Client: What surface does this antibody Fv cover on its target, an acyl-CoA synthetase from Aliivibrio?

Target: MKKNILTLLISASIFVGLPAQAHYATKLEHAKVQGTSYESKDDAYKYGLTKIQELQTLSSYQLNKKLSNNIFDKADSSSLKLTNSYVTVKEFTNAEGDLLYKPTVNISYTFKYRNN

Starting design: VH: QVQLTESGPGLVAPSQSLSITCTVSGFSLTDFSVHWVRQPPGKGLEWLVVIKANDRKRYNSALKSRLSISKDNSKSQVFLKMNSLQTDDTAMYYCARRRSMDYWGQGTTLTVSS VL: DIELTQSPATLSVTPGDSVSLSCRASQSVDAYLHWYQQKSHESPRLLIKYVIIHASGIPSRFSGSGSGTDFTLSINSVETEDFGMYFCQQSEDFPYTFGGGTKLEIK

Consultant: It covers a largely acidic patch: the loop from T36 to S40, a helix carrying D43, K46, Y47 and T50, and the stretch around E96 and D98. Every structure and binding outcome here is computed, not measured. Numbering is sequential along each chain; binder residues are marked heavy-chain or light-chain, and the rest are the target's.

Client: Heavy-chain R58 forms a salt bridge with E96. Does R58W favour binding or disfavour it?

Consultant: It strongly disfavours it in the prediction. No reliable pose emerges, plausibly because tryptophan cannot replace the charge pairing. The starting design remains our template, the best so far.

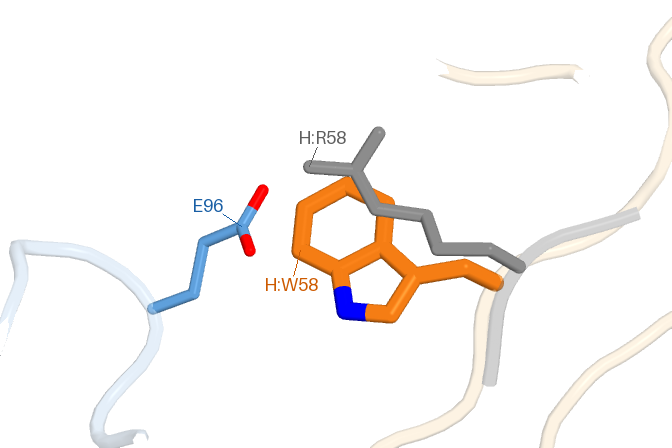
Heavy-chain R58W beside E96, with the old side chain gray, the new one orange and target residues blue. Dashes in these pictures mark polar contacts in a single prediction; only those that persist from model to model count as bonds in the text.

Client: Heavy-chain S33 has no steady target contact. Does S33N weaken or strengthen binding?

Consultant: It strengthens predicted binding and joins the template. Asparagine makes no lasting contact either, so the contacts don't explain the gain.

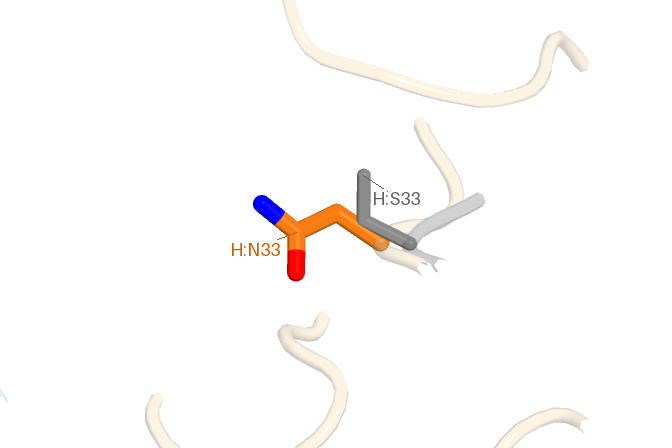
Heavy-chain S33N, with no target residue close enough to draw.

Client: Heavy-chain K52 makes salt bridges with E96 and D98. Verdict on K52E?

Consultant: Highly detrimental, as modelled. The complex has no dependable arrangement, probably because glutamate repels both acids.

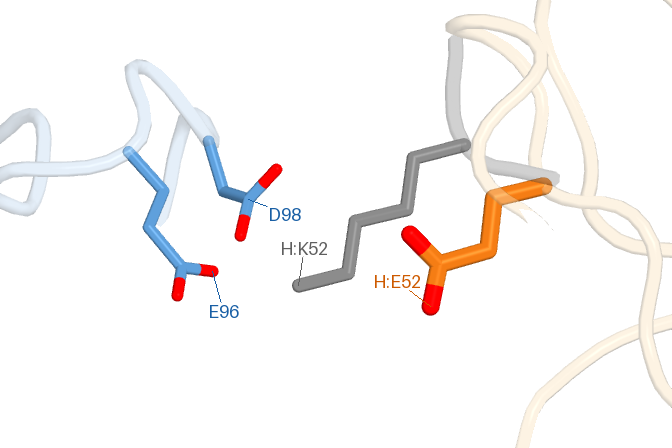
Heavy-chain K52E beside E96 and D98.

Client: Heavy-chain S100 hydrogen-bonds to E39 through both backbone and side chain. Tell me whether S100H gains or loses affinity.

Consultant: It loses a great deal of predicted affinity. The binder cannot be placed confidently; histidine may be too large for the space beside E39.

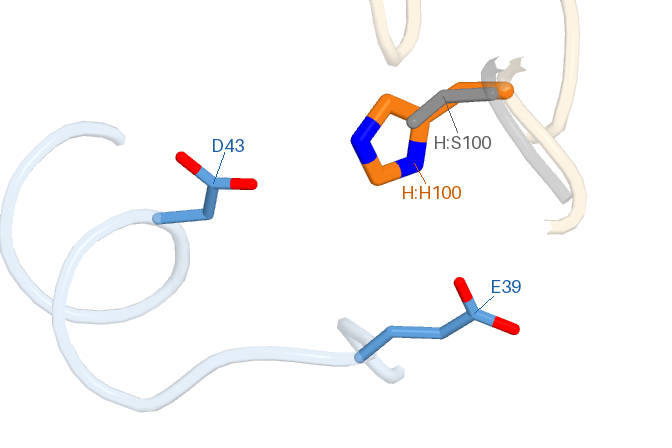
Heavy-chain S100H near E39 and D43.

Client: Heavy-chain R58 pairs with E96, light-chain D30 hydrogen-bonds to T36, and light-chain Y50 rests on Y38 and bonds to E39. I only have budget for improvements. Does heavy-chain R58W with light-chain D30M and Y50W qualify?

Consultant: It doesn't; computed binding drops sharply, with no trustworthy pose. Heavy-chain R58W did that alone, so the other mutations can't be judged.

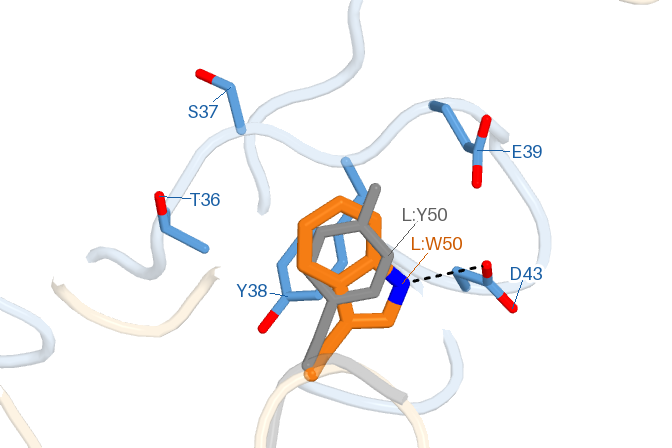
Light-chain Y50W near Y38, E39 and D43.

Client: Heavy-chain R56 lies against E96 and hydrogen-bonds to its backbone. Does R56Q favour binding or disfavour it?

Consultant: It is predicted to disfavour it heavily. No convincing pose remains; perhaps glutamate offers too little surface against E96.

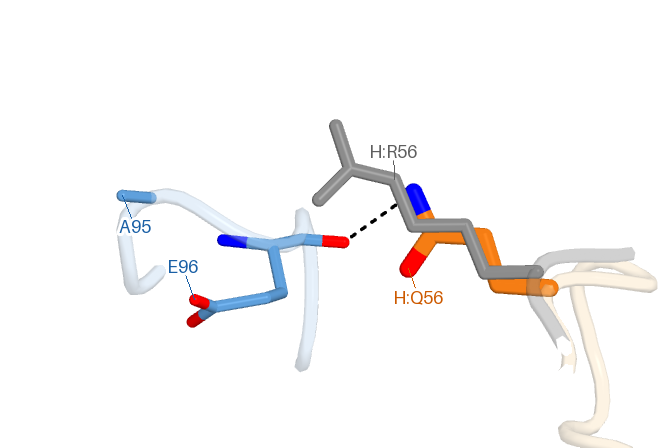
Heavy-chain R56Q beside A95 and E96.

Client: Heavy-chain R98 and R99 both press on E39, adding a salt bridge and a backbone hydrogen bond respectively. Light-chain Y32 covers T36, bonding to it and to the S37 backbone. Do heavy-chain R98Y and R99N with light-chain Y32N weaken or strengthen binding?

Consultant: Neither; modelled binding is about steady, and the template stays. The salt bridge goes, both heavy-chain replacements still touch E39, and light-chain N32 only grazes T36 and S37. Heavy-chain N54 gains a bond to the G97 backbone. Opposing effects may be cancelling.

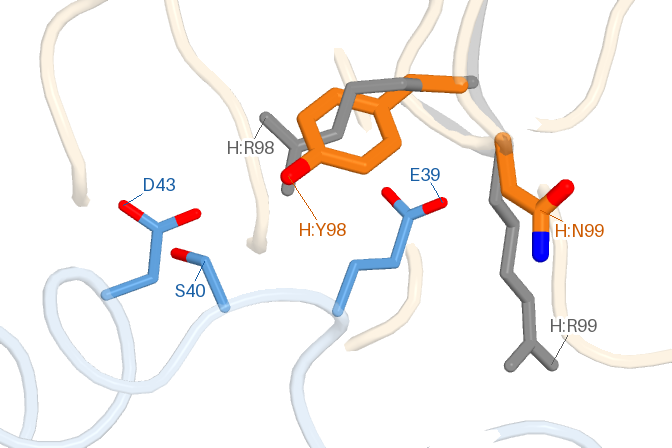
Heavy-chain R98Y and R99N near E39, S40 and D43.

Client: Back to heavy-chain R56, which leans on E96 and bonds to its backbone. Verdict on R56K?

Consultant: Neutral in the prediction, so arginine stays. Lysine keeps both contacts, suggesting that another long side chain can do this job.

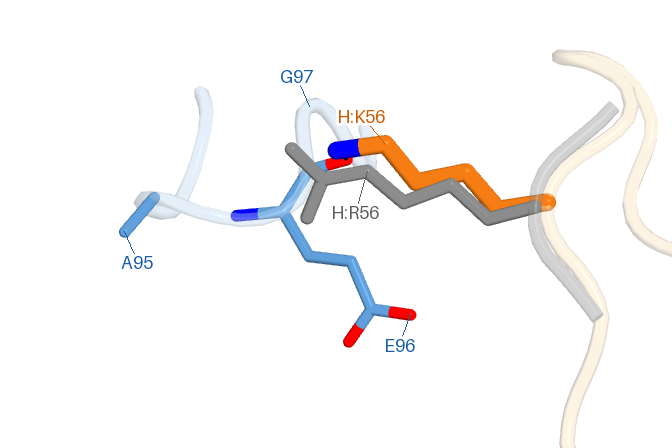
Heavy-chain R56K beside A95, E96 and G97.

Client: Light-chain Y32 holds T36 and the S37 backbone. Does Y32N alone gain or lose affinity?

Consultant: It gains predicted affinity and enters the template. Asparagine hardly reaches either residue, but heavy-chain R99 now bonds to the S37 backbone. Heavy-chain R98 loses its E39 salt bridge, and light-chain I52 leaves Y47. The smaller residue may let the target loop settle differently.

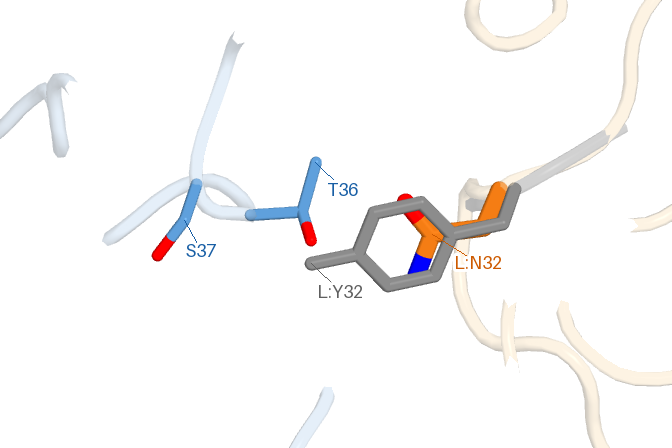
Light-chain Y32N beside T36 and S37.

Client: Heavy-chain N33 now hydrogen-bonds to D98, heavy-chain K52 bridges E96 and D98, and heavy-chain S100 bonds to E39. Does combining N33D, K52E and S100P earn a place in my budget?

Consultant: It doesn't; expected binding falls steeply, without a credible pose. Two new acids would face target acids, and proline has no backbone hydrogen to donate, though heavy-chain K52E could account for the loss alone.

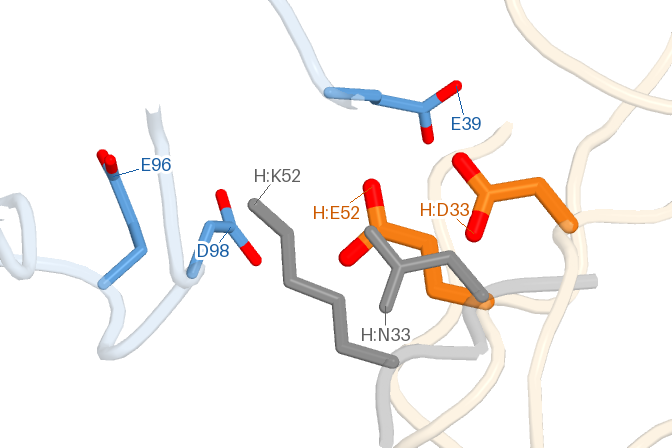
Heavy-chain K52E and N33D near E39, E96 and D98.

Client: Heavy-chain R98 now sits against E39 and bonds to its backbone. Does R98Y favour binding or disfavour it?

Consultant: It disfavours it, by the prediction. Tyrosine keeps the packing but drops the hydrogen bond. Light-chain Y50 trades packing on E39 for T36, while light-chain I52 and I53 pick up Y47. Those additions apparently cannot repay a looser hold on E39.

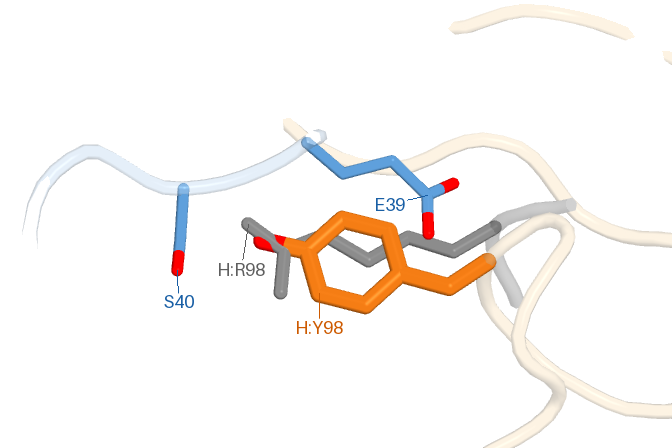
Heavy-chain R98Y beside E39 and S40.

Client: Light-chain Y50 lies against Y38 and E39 and hydrogen-bonds to E39. Does Y50S weaken or strengthen binding?

Consultant: It weakens modelled binding. Serine retains only the Y38 contact, and light-chain I52 comes off T50. The ring probably supplies the reach that brings a hydroxyl to E39.

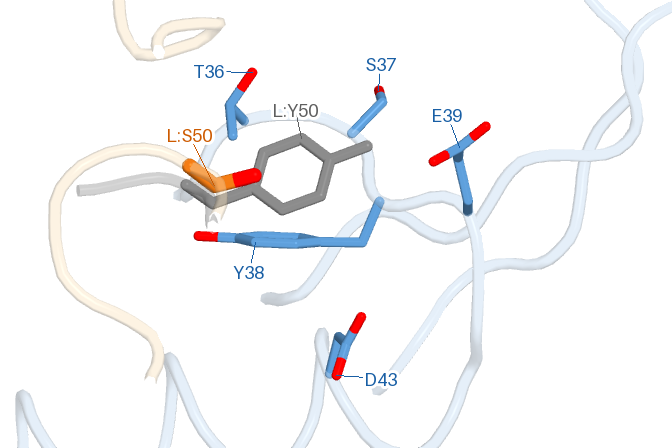
Light-chain Y50S near Y38, E39 and D43.

Client: Light-chain K49, in the framework, touches D43 and forms a salt bridge with it. Verdict on K49R?

Consultant: Neutral as computed, so lysine stays. Arginine keeps the bridge and light-chain N32 gains a bond to T36, but the arginine sits near the positive K46, which may offset any benefit.

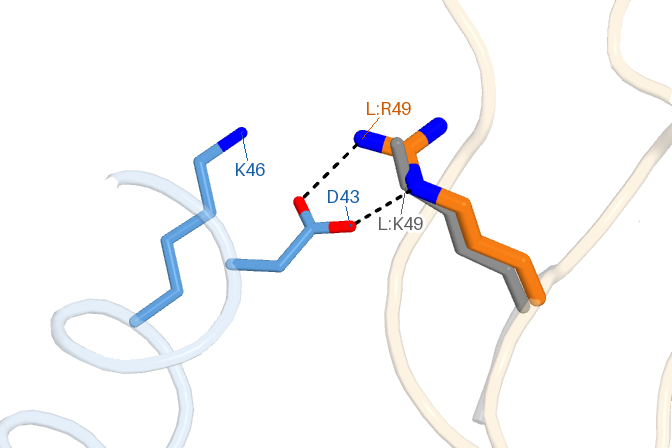
Light-chain K49R beside D43 and K46.

Client: Heavy-chain N54 bonds to the E96 backbone, heavy-chain R56 rests on E96 and bonds to the A95 backbone, and light-chain I52 touches T50. Tell me whether heavy-chain N54S and R56Y with light-chain I52Q gain or lose affinity.

Consultant: The design gains predicted affinity and becomes the template. Serine keeps the backbone bond, tyrosine lies against E96 without the A95 bond, and glutamine merely brushes Y47 and T50. Heavy-chain K52 adds packing against E96, and light-chain N32 bonds to T36 as light-chain A31 leaves it. No single mutation can take the credit, but heavy-chain position 56 seems able to manage without a charge.

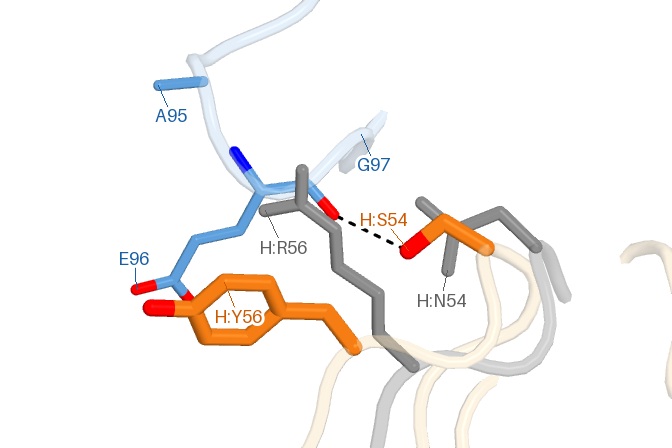
Heavy-chain R56Y and N54S beside A95, E96 and G97.

Client: Heavy-chain Y56 rests on E96, heavy-chain R99 bonds to S37 and E39, and light-chain K49 pairs with D43. Is heavy-chain Y56E and R99F with light-chain K49E worth my budget?

Consultant: It isn't; predicted binding goes far down, and the pose is unresolved. Glutamates facing E96 and D43 probably repel them, though their effects can't be separated from the phenylalanine's.

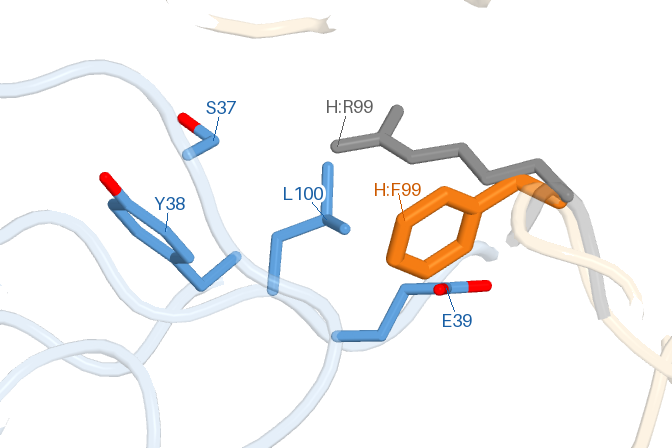
Heavy-chain R99F laid onto the earlier design's pose, near S37, Y38, E39 and L100.

Client: Heavy-chain S100 still makes its hydrogen bonds to E39. Does S100F favour binding or disfavour it?

Consultant: It greatly disfavours it in the model. Phenylalanine scarcely meets E39 or D43. Heavy-chain R98 regains its E39 salt bridge but loses packing there, and light-chain Y50 swaps its earlier E39 contacts for a bond to that residue's backbone and packing against D43. As with histidine, bulk seems to disrupt the fit around E39.

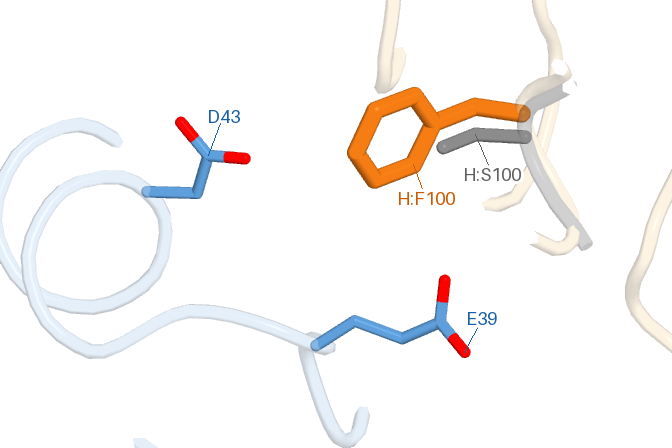
Heavy-chain S100F near E39 and D43.

Client: Light-chain Q52 only skims Y47 and T50. Does Q52L weaken or strengthen binding?

Consultant: Neither; predicted binding is steady, so glutamine stays. Leucine settles against T50, which suggests that this contact adds little.

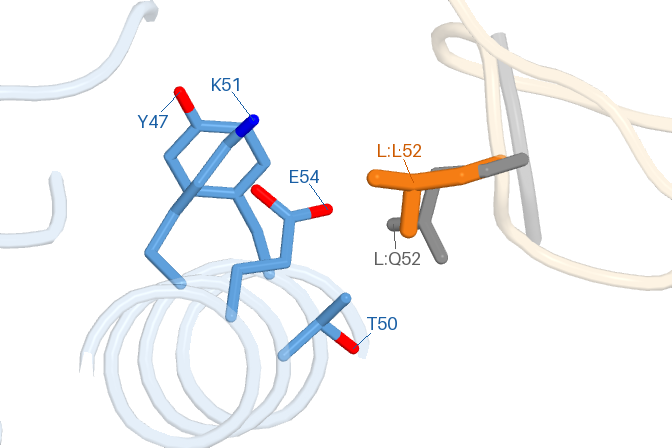
Light-chain Q52L near Y47, T50, K51 and E54.

Client: Heavy-chain K52 lies against E96 and D98, with salt bridges to both. Verdict on K52L?

Consultant: Severely detrimental in the prediction, with no settled pose. Since neutral leucine fares badly just as glutamate does, the positive charge itself probably matters.

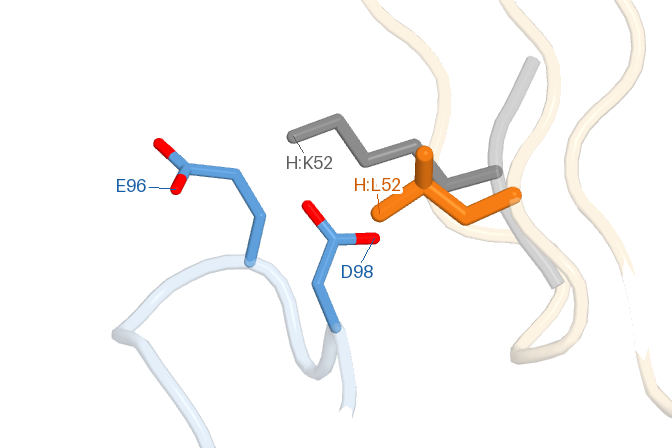
Heavy-chain K52L beside E96 and D98.

Client: Which design is best overall?

Consultant: The one carrying heavy-chain S33N, N54S and R56Y with light-chain Y32N and I52Q. It is predicted to bind far better than the start, with moderate confidence in its interface.

Final design: VH: QVQLTESGPGLVAPSQSLSITCTVSGFSLTDFNVHWVRQPPGKGLEWLVVIKASDYKRYNSALKSRLSISKDNSKSQVFLKMNSLQTDDTAMYYCARRRSMDYWGQGTTLTVSS VL: DIELTQSPATLSVTPGDSVSLSCRASQSVDANLHWYQQKSHESPRLLIKYVQIHASGIPSRFSGSGSGTDFTLSINSVETEDFGMYFCQQSEDFPYTFGGGTKLEIK

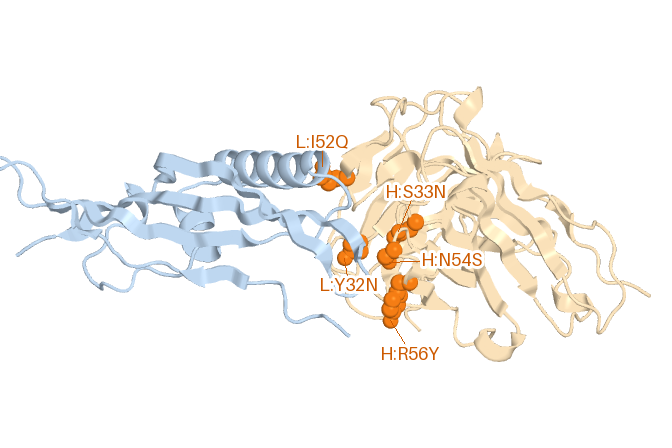
The whole final complex, with the target pale blue, the binder pale orange and side chains that differ from the start as orange spheres.

Client: So what does this target want from a binder?

Consultant: The predictions favour positive charges and hydrogen-bond donors facing its acids. At E96 and D98, that means heavy-chain K52 and R58, supported by hydrogen bonds from heavy-chain N33 and S54. Heavy-chain position 56 appears to suit a long or broad side chain against E96: arginine, lysine or, in combination, tyrosine, but not glutamine. D43 pairs with lysine or arginine at light-chain position 49.

Around E39, they favour small heavy-chain S100, heavy-chain R98, the backbone of heavy-chain R99, and the ring and hydroxyl of light-chain Y50. Beside T36, asparagine does better than tyrosine at light-chain position 32, while light-chain position 52 looks tolerant. They argue against acids facing this patch, bulk at heavy-chain position 100, and trading the salt bridges at E96 and D98 for hydrophobic side chains.